The target is the chi subunit of DNA polymerase III from Gammaproteobacteria, possibly just one domain of it. The site is a patch where strands lie beside a helix, with loops at the edge, and the binder is a 122-residue nanobody. All the structures and binding outcomes here come from a model, and none has been measured.

Target sequence: MPPRATEPAAAVATRIEFYVLATAGEAACLATACRLVDKARSQGLSVWIRTTSAAQSAAIDRELWTWRRGSFIAHRIHAPGRRPWPVLIGTGAPPESHRALLLNLADDVPDGFEACSRLIEIVDAREDILAASRARYKVYRDRGFAPSTVRL

Starting nanobody: QVQLVESGGGSVQAGGSLRLSCAASGSNFVPGSMGWYRQAPGKQRELVAAISFGGRTKYADFVKGRFTISRDNAKNTVYLQMNSLKPEDTAVYYCKAIELYGEPDDGDGNYWGQGTQVTVSS

In silico complex, binder last:
């Protein structure tokens, strides 16, 4: 096996941010997700919205359709063979075309996040949501990332 | 950087009340667990009350029923309502805050205020 040229292992690392809402409630989390997607799209970034289930995918899909009068966020629930759109929703790892921003709505560490430029976690004040977020934060720290926290 | 500012201390006669406040500030700081500790001269610092980000509370046995801890997450502020004060409550009261994702025993992400004096005269 031929030797490869050495590259610094820490030259590029995923920027991880936890966006924490002061109040509890799924509706506020979905609205926040829409605001973040809208901002990312205004900056020309493709977005992978990671969900845990088809039901959660349907919920954020509906929220994006009705987000704001006069402002549509082009999005699609991802499936094999479908034409990609700037915003995709799915339960698995982001496709290569959508590694600029991973927006995690699920409660576990997203597969493939290390290949993304940015990972945003959205967390509210429900105790079970907070507990799951602490577990993920520790995983990122233990893997050598330096997550930051932003209160909304 | 991160700053905790206590207020509301002072002198009161036994049976009186005081309300302590502690506001946390700092860029990129989200206070998780917040609480109050106290230290009388010649004694070790001891927990008075703590409150989680979600509002779950814990009280030391000696203050149960007389003190109430609360918080306002929008203002990053914790309060301690102290009723039925006794001379034994005389101490410097310290605010403590732990970053939302900080560990209690880690040292990193644990912050203390400078303290506020509470004096209860008989």

Numbering runs sequentially along each chain, with no antibody scheme. The target offers F18, V20, V123 and T149 to R151 on strands, E127, L130, S133, R134 and Y137 in helix, and L21, A22 and A125 in loops. The nanobody starts out touching it with all three CDRs and a little framework. Mutations are always in the nanobody, and each round builds on the running best and is compared with it.

Round 1 is F53I+G55F, both in CDR2. F53 lies against the target's V20, A125 and L130, while G55 only grazes its E127. Predicted binding is about the same, so the starting design stays. I53 keeps only L130, and F55 just brushes A22. Elsewhere, the nanobody's N28 and V30 gain contacts with the strands, while its A74 loses a backbone hydrogen bond to R151. The gains and losses may simply cancel.

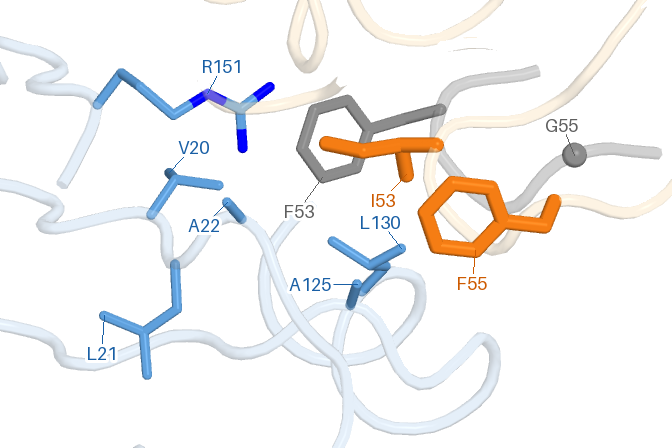
F53I+G55F near the target's V20, A22, A125 and L130, with old side chains in gray, new ones in orange and target residues in blue. Here and below, any dashes link polar atoms that lie close in one sampled model; some don't hold up in repeat predictions, and the text doesn't count them.

Round 2 tries L100W in CDR3. The leucine packs against the target's V20 and L130, and its backbone hydrogen-bonds to R134. The variant is a better predicted binder and becomes the running best. W100 keeps V20 and the backbone bond, gives up L130, spreads across F18, V123, S133, R134 and Y137, and hydrogen-bonds to T149. The broad indole probably fills the space between strands and helix better than leucine, and it brings an NH donor. That seems to outweigh losing the backbone bonds from framework N73 and A74 to the target's R151, along with Y101's contact with F18.

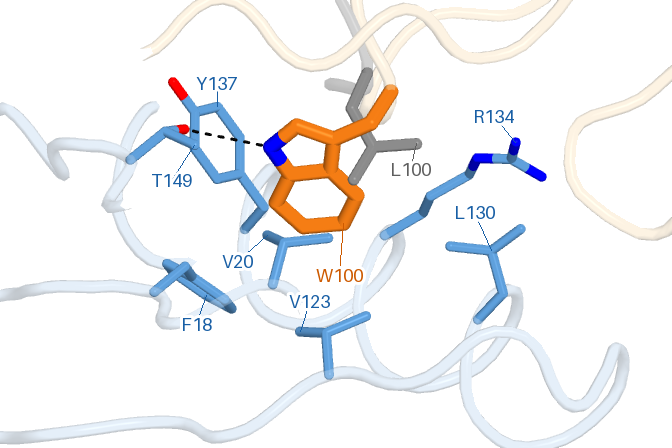
L100W among the target's F18, V20, V123, L130, R134, Y137 and T149.

Round 3 combines R56N+G102T. In CDR2, R56 forms a salt bridge with the target's E127, and in CDR3, G102 lightly touches its R134. Predicted binding is much weaker, and the model cannot place the nanobody with confidence. Losing the charge pair could be responsible, as could putting a branched side chain in place of glycine, but this round cannot separate them.

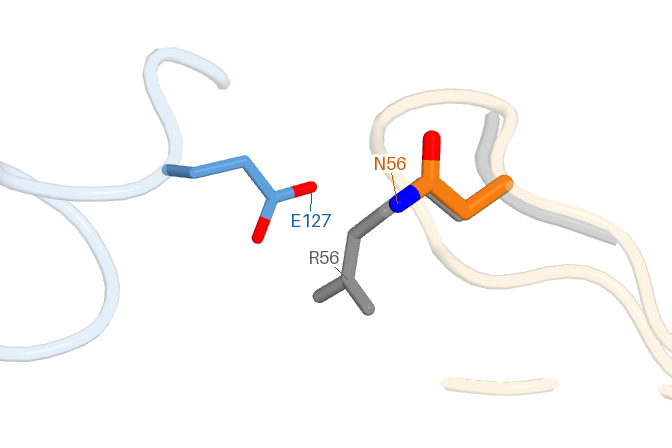
R56N beside the target's E127, with the variant overlaid on the earlier design's pose.

Round 4 makes F53R, replacing the ring that rests on the target's V20, A125 and L130. By the model, this variant is far less likely to bind. No reliable pose emerges, so there are no new contacts to explain why. One guess is that, in this background, the arginine does not make up for the ring's hydrophobic packing.

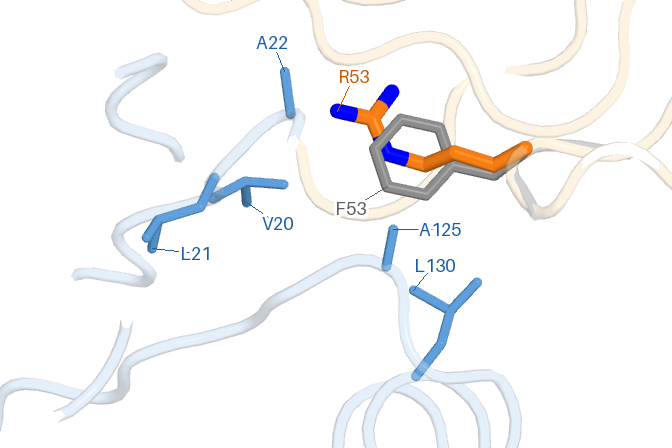
F53R overlaid on the earlier design's pose, near the target's V20, L21, A22, A125 and L130.

Round 5 is G102R, at the glycine that grazes the target's R134. The modelled interaction gets much weaker, again without a trustworthy pose. A long, positive side chain may be unwelcome near the target's R134 and R141, or the loop may have no room for it.

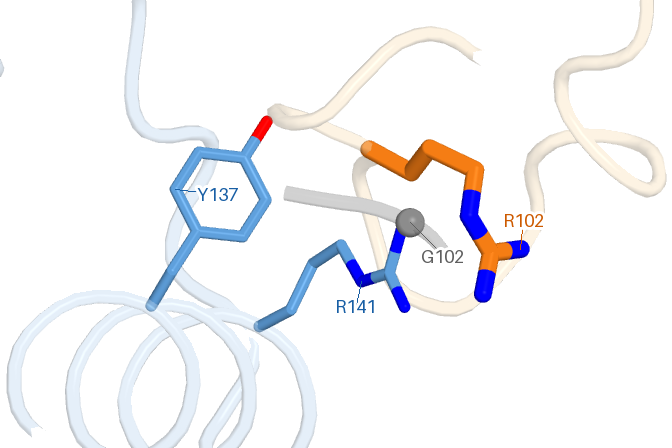
G102R overlaid on the earlier design's pose, with the target's Y137 and R141.

In round 6, Y101L changes the CDR3 tyrosine that packs against the target's Y137. The result is a far poorer predicted binder, with no dependable placement. Leucine is hydrophobic but has neither a flat ring nor a hydroxyl, so the tyrosine probably supplies more than a greasy surface.

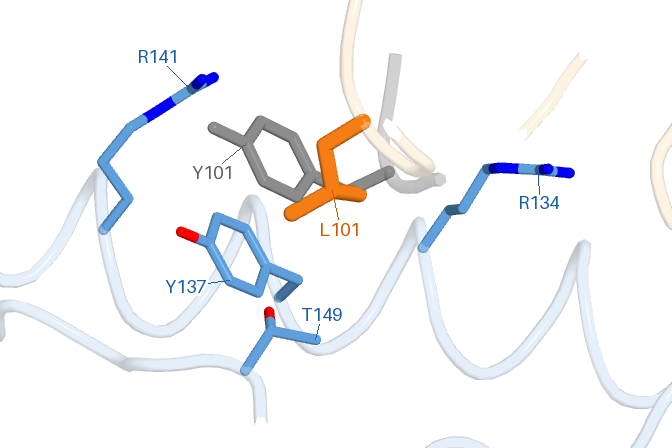
Y101L with the target's R134, Y137, R141 and T149.

Round 7 puts G102L at the glycine next to the target's R134. This is expected to be a much weaker binder, and its pose is unresolved. Since leucine is uncharged, repulsion cannot be the whole story at this position. Bulk is the more plausible common factor.

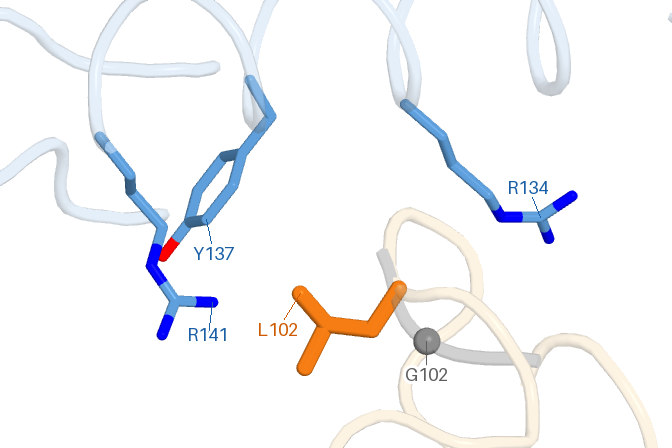
G102L with the target's R134, Y137 and R141.

Round 8 pairs G102S+G107E in CDR3. G102 has its light touch on the target's R134, and G107 makes no lasting contact. Predicted binding is much stronger, and both mutations join W100 in the running best. The local contacts don't explain it, since S102 still only grazes R134 and E107 has no steady partner. The visible gain is in CDR1, where N28 now packs against the target's V150 and hydrogen-bonds to the backbone of R151. Replacing flexible glycines may steady CDR3 and reseat the nanobody, but neither mutation can be credited alone.

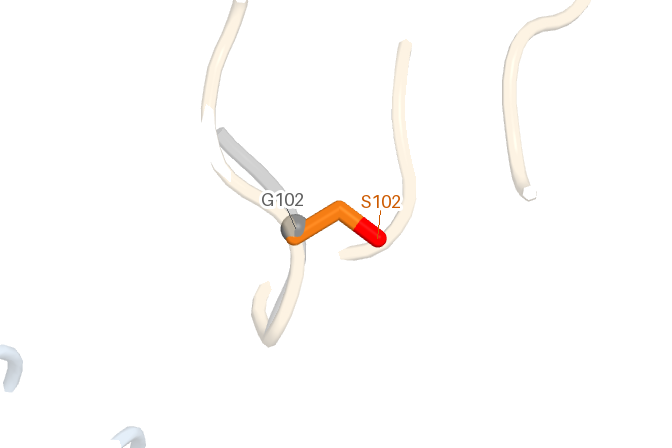
G102S, with no target residue near enough to be drawn.

Round 9 tests Y101E, at the tyrosine lying against the target's Y137. Predicted binding is weaker. The glutamate still reaches Y137, but a flexible, charged chain is probably a worse partner for that ring than another aromatic.

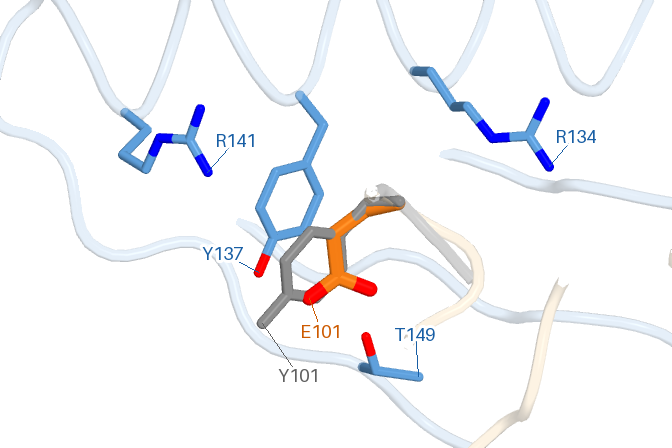
Y101E with the target's R134, Y137, R141 and T149.

Round 10 moves to CDR1 with N28I. The asparagine sits against the target's T149 and V150 and hydrogen-bonds to the backbone of R151. The modelled interaction becomes much weaker. I28 hardly reaches T149, and a new contact between the nanobody's F53 and the target's L21 does not compensate. Exposed strand backbone needs a polar partner, which likely explains why an amide suits this spot and a hydrocarbon of similar size does not.

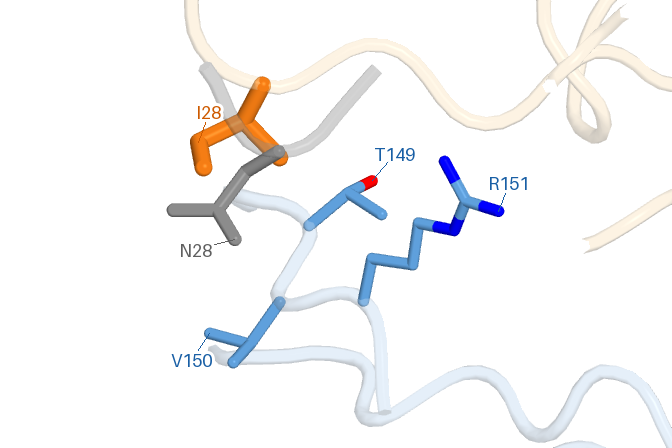
N28I beside the target's T149, V150 and R151.

Round 11 is F29W, at a CDR1 residue that only skims the target's R151. The variant is a poorer predicted binder. W29 touches no more than phenylalanine did, and its neighbor N28 loses both its packing and its hydrogen bond. The larger ring probably shifts the loop, so even a residue with little contact can matter by positioning another.

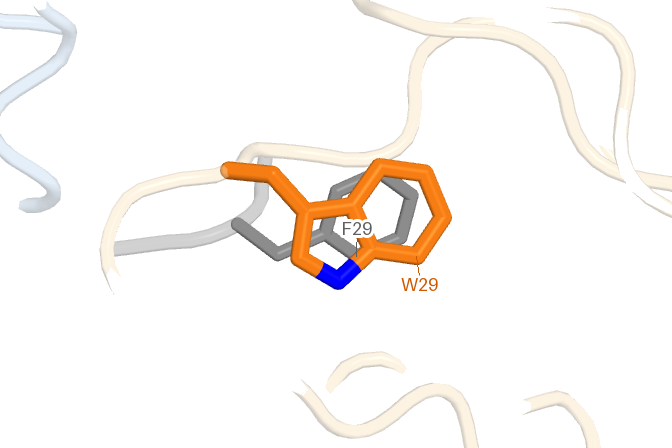
F29W, with no target residue within drawing range.

Round 12 returns to F53R, now with S102 and E107 in place. As before, the phenylalanine covers the target's V20, A125 and L130. The variant is expected to be a much stronger binder, and it becomes the running best. R53 packs on L130 and hydrogen-bonds to the backbone of L21, while the nanobody's R56 now lies against E127. Arginine can serve a hydrophobic patch with its aliphatic stem and a loop backbone with its tip. The only difference from round 4 is G102S+G107E, which may settle the pose enough for that bond to form. A mutation's predicted effect can reverse with its background.

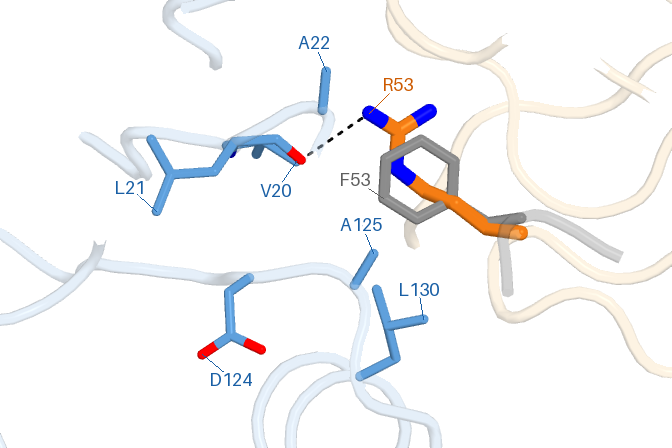
F53R near the target's V20, L21, A22, D124, A125 and L130.

Round 13 revisits Y101L on this new background, where the tyrosine still meets the target's Y137. The model makes it far less likely to bind and finds no convincing pose. Together with rounds 6 and 9, this suggests that the preference for tyrosine holds across backgrounds.

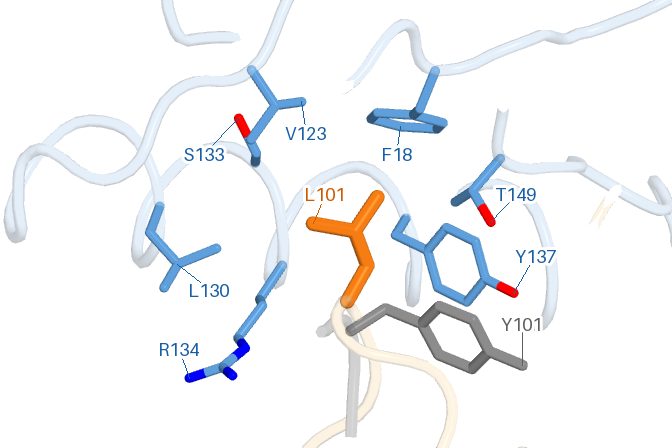
Y101L with the target's F18, V123, L130, S133, R134, Y137 and T149.

Round 14 makes R56K, where the arginine rests against the target's E127. Predicted binding is essentially unchanged, and R56 stays. The lysine only brushes E127, so close packing here seems dispensable. Keeping the positive charge may be enough, although no round removes that charge on its own.

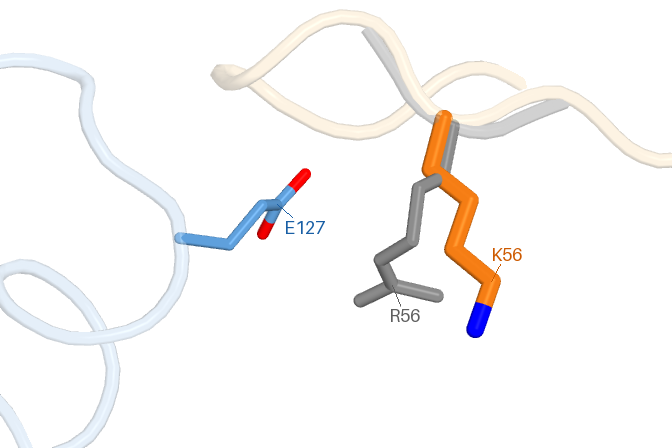
R56K beside the target's E127.

Round 15 is G54L, at a CDR2 glycine whose backbone hydrogen-bonds to the target's E127. Predicted binding is far weaker. L54 packs against A125 and E127, but the backbone bond disappears. So do the nanobody's hydrogen bonds from S52 to E127 and from N73 to the backbone of A22, as well as R53's contact with L130. Glycine probably lets this turn sit close to the target, and leucine pries it away.

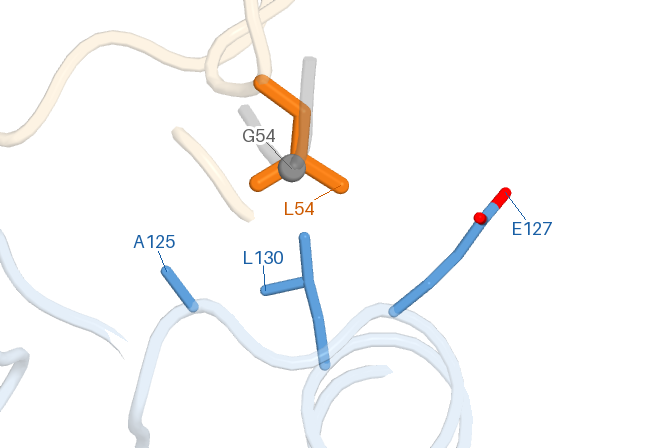
G54L with the target's A125, E127 and L130.

Round 16 applies R53L+W100L. R53 bonds to the backbone of the target's L21 and touches L130, while W100 fills the space between strands and helix and bonds to T149 and R134. The combination is a much poorer predicted binder. L53 keeps only L130, and L100 falls back to V20, L130 and the backbone bond to R134. The nanobody's N28 loses its hold on the strand, despite new bonds from framework N73 and N76 to R151 and Y101's return to F18. The blame cannot be divided, but the result agrees with rounds 2 and 12.

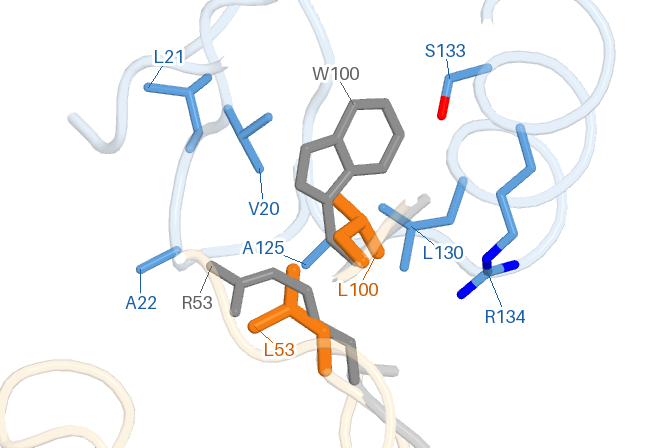
R53L+W100L with the target's V20, L21, A22, A125, L130, S133 and R134.

The best design overall is the one from round 12, carrying F53R+L100W+G102S+G107E. Its predicted binding is far stronger than the starting nanobody's, and its interface is modelled with confidence.

Final nanobody: QVQLVESGGGSVQAGGSLRLSCAASGSNFVPGSMGWYRQAPGKQRELVAAISRGGRTKYADFVKGRFTISRDNAKNTVYLQMNSLKPEDTAVYYCKAIEWYSEPDDEDGNYWGQGTQVTVSS

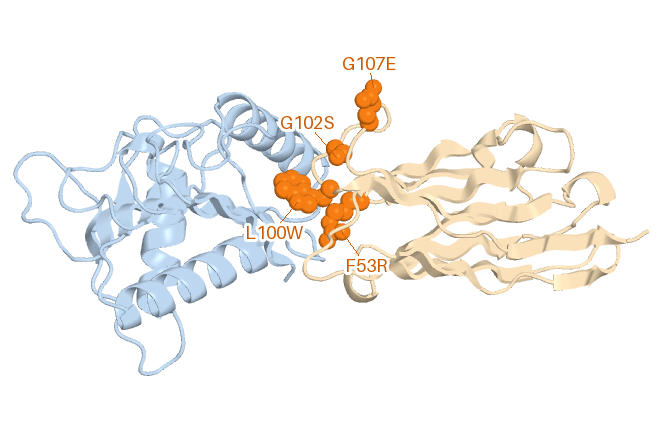
The whole final complex, with the target in pale blue, the nanobody in pale orange and the side chains that differ from the start as orange spheres.

For this target, the predictions favor tryptophan at nanobody position 100, filling the space around the target's F18, V20, V123 and Y137, with tyrosine at 101 against Y137. In CDR1 they favor asparagine at 28 to meet the backbone of R151, with F29 left alone and V30 resting on the strands. In CDR2, they favor keeping S52 and G54 hydrogen-bonded to the target's E127, with either arginine or lysine at 56. Arginine at 53 is favored for reaching the L21 backbone, but only alongside S102 and E107. The modelled results argue against bulky side chains at 54 or 102, leucine or glutamate at 101, and trading the hydrogen bond at 28 for a hydrophobic side chain.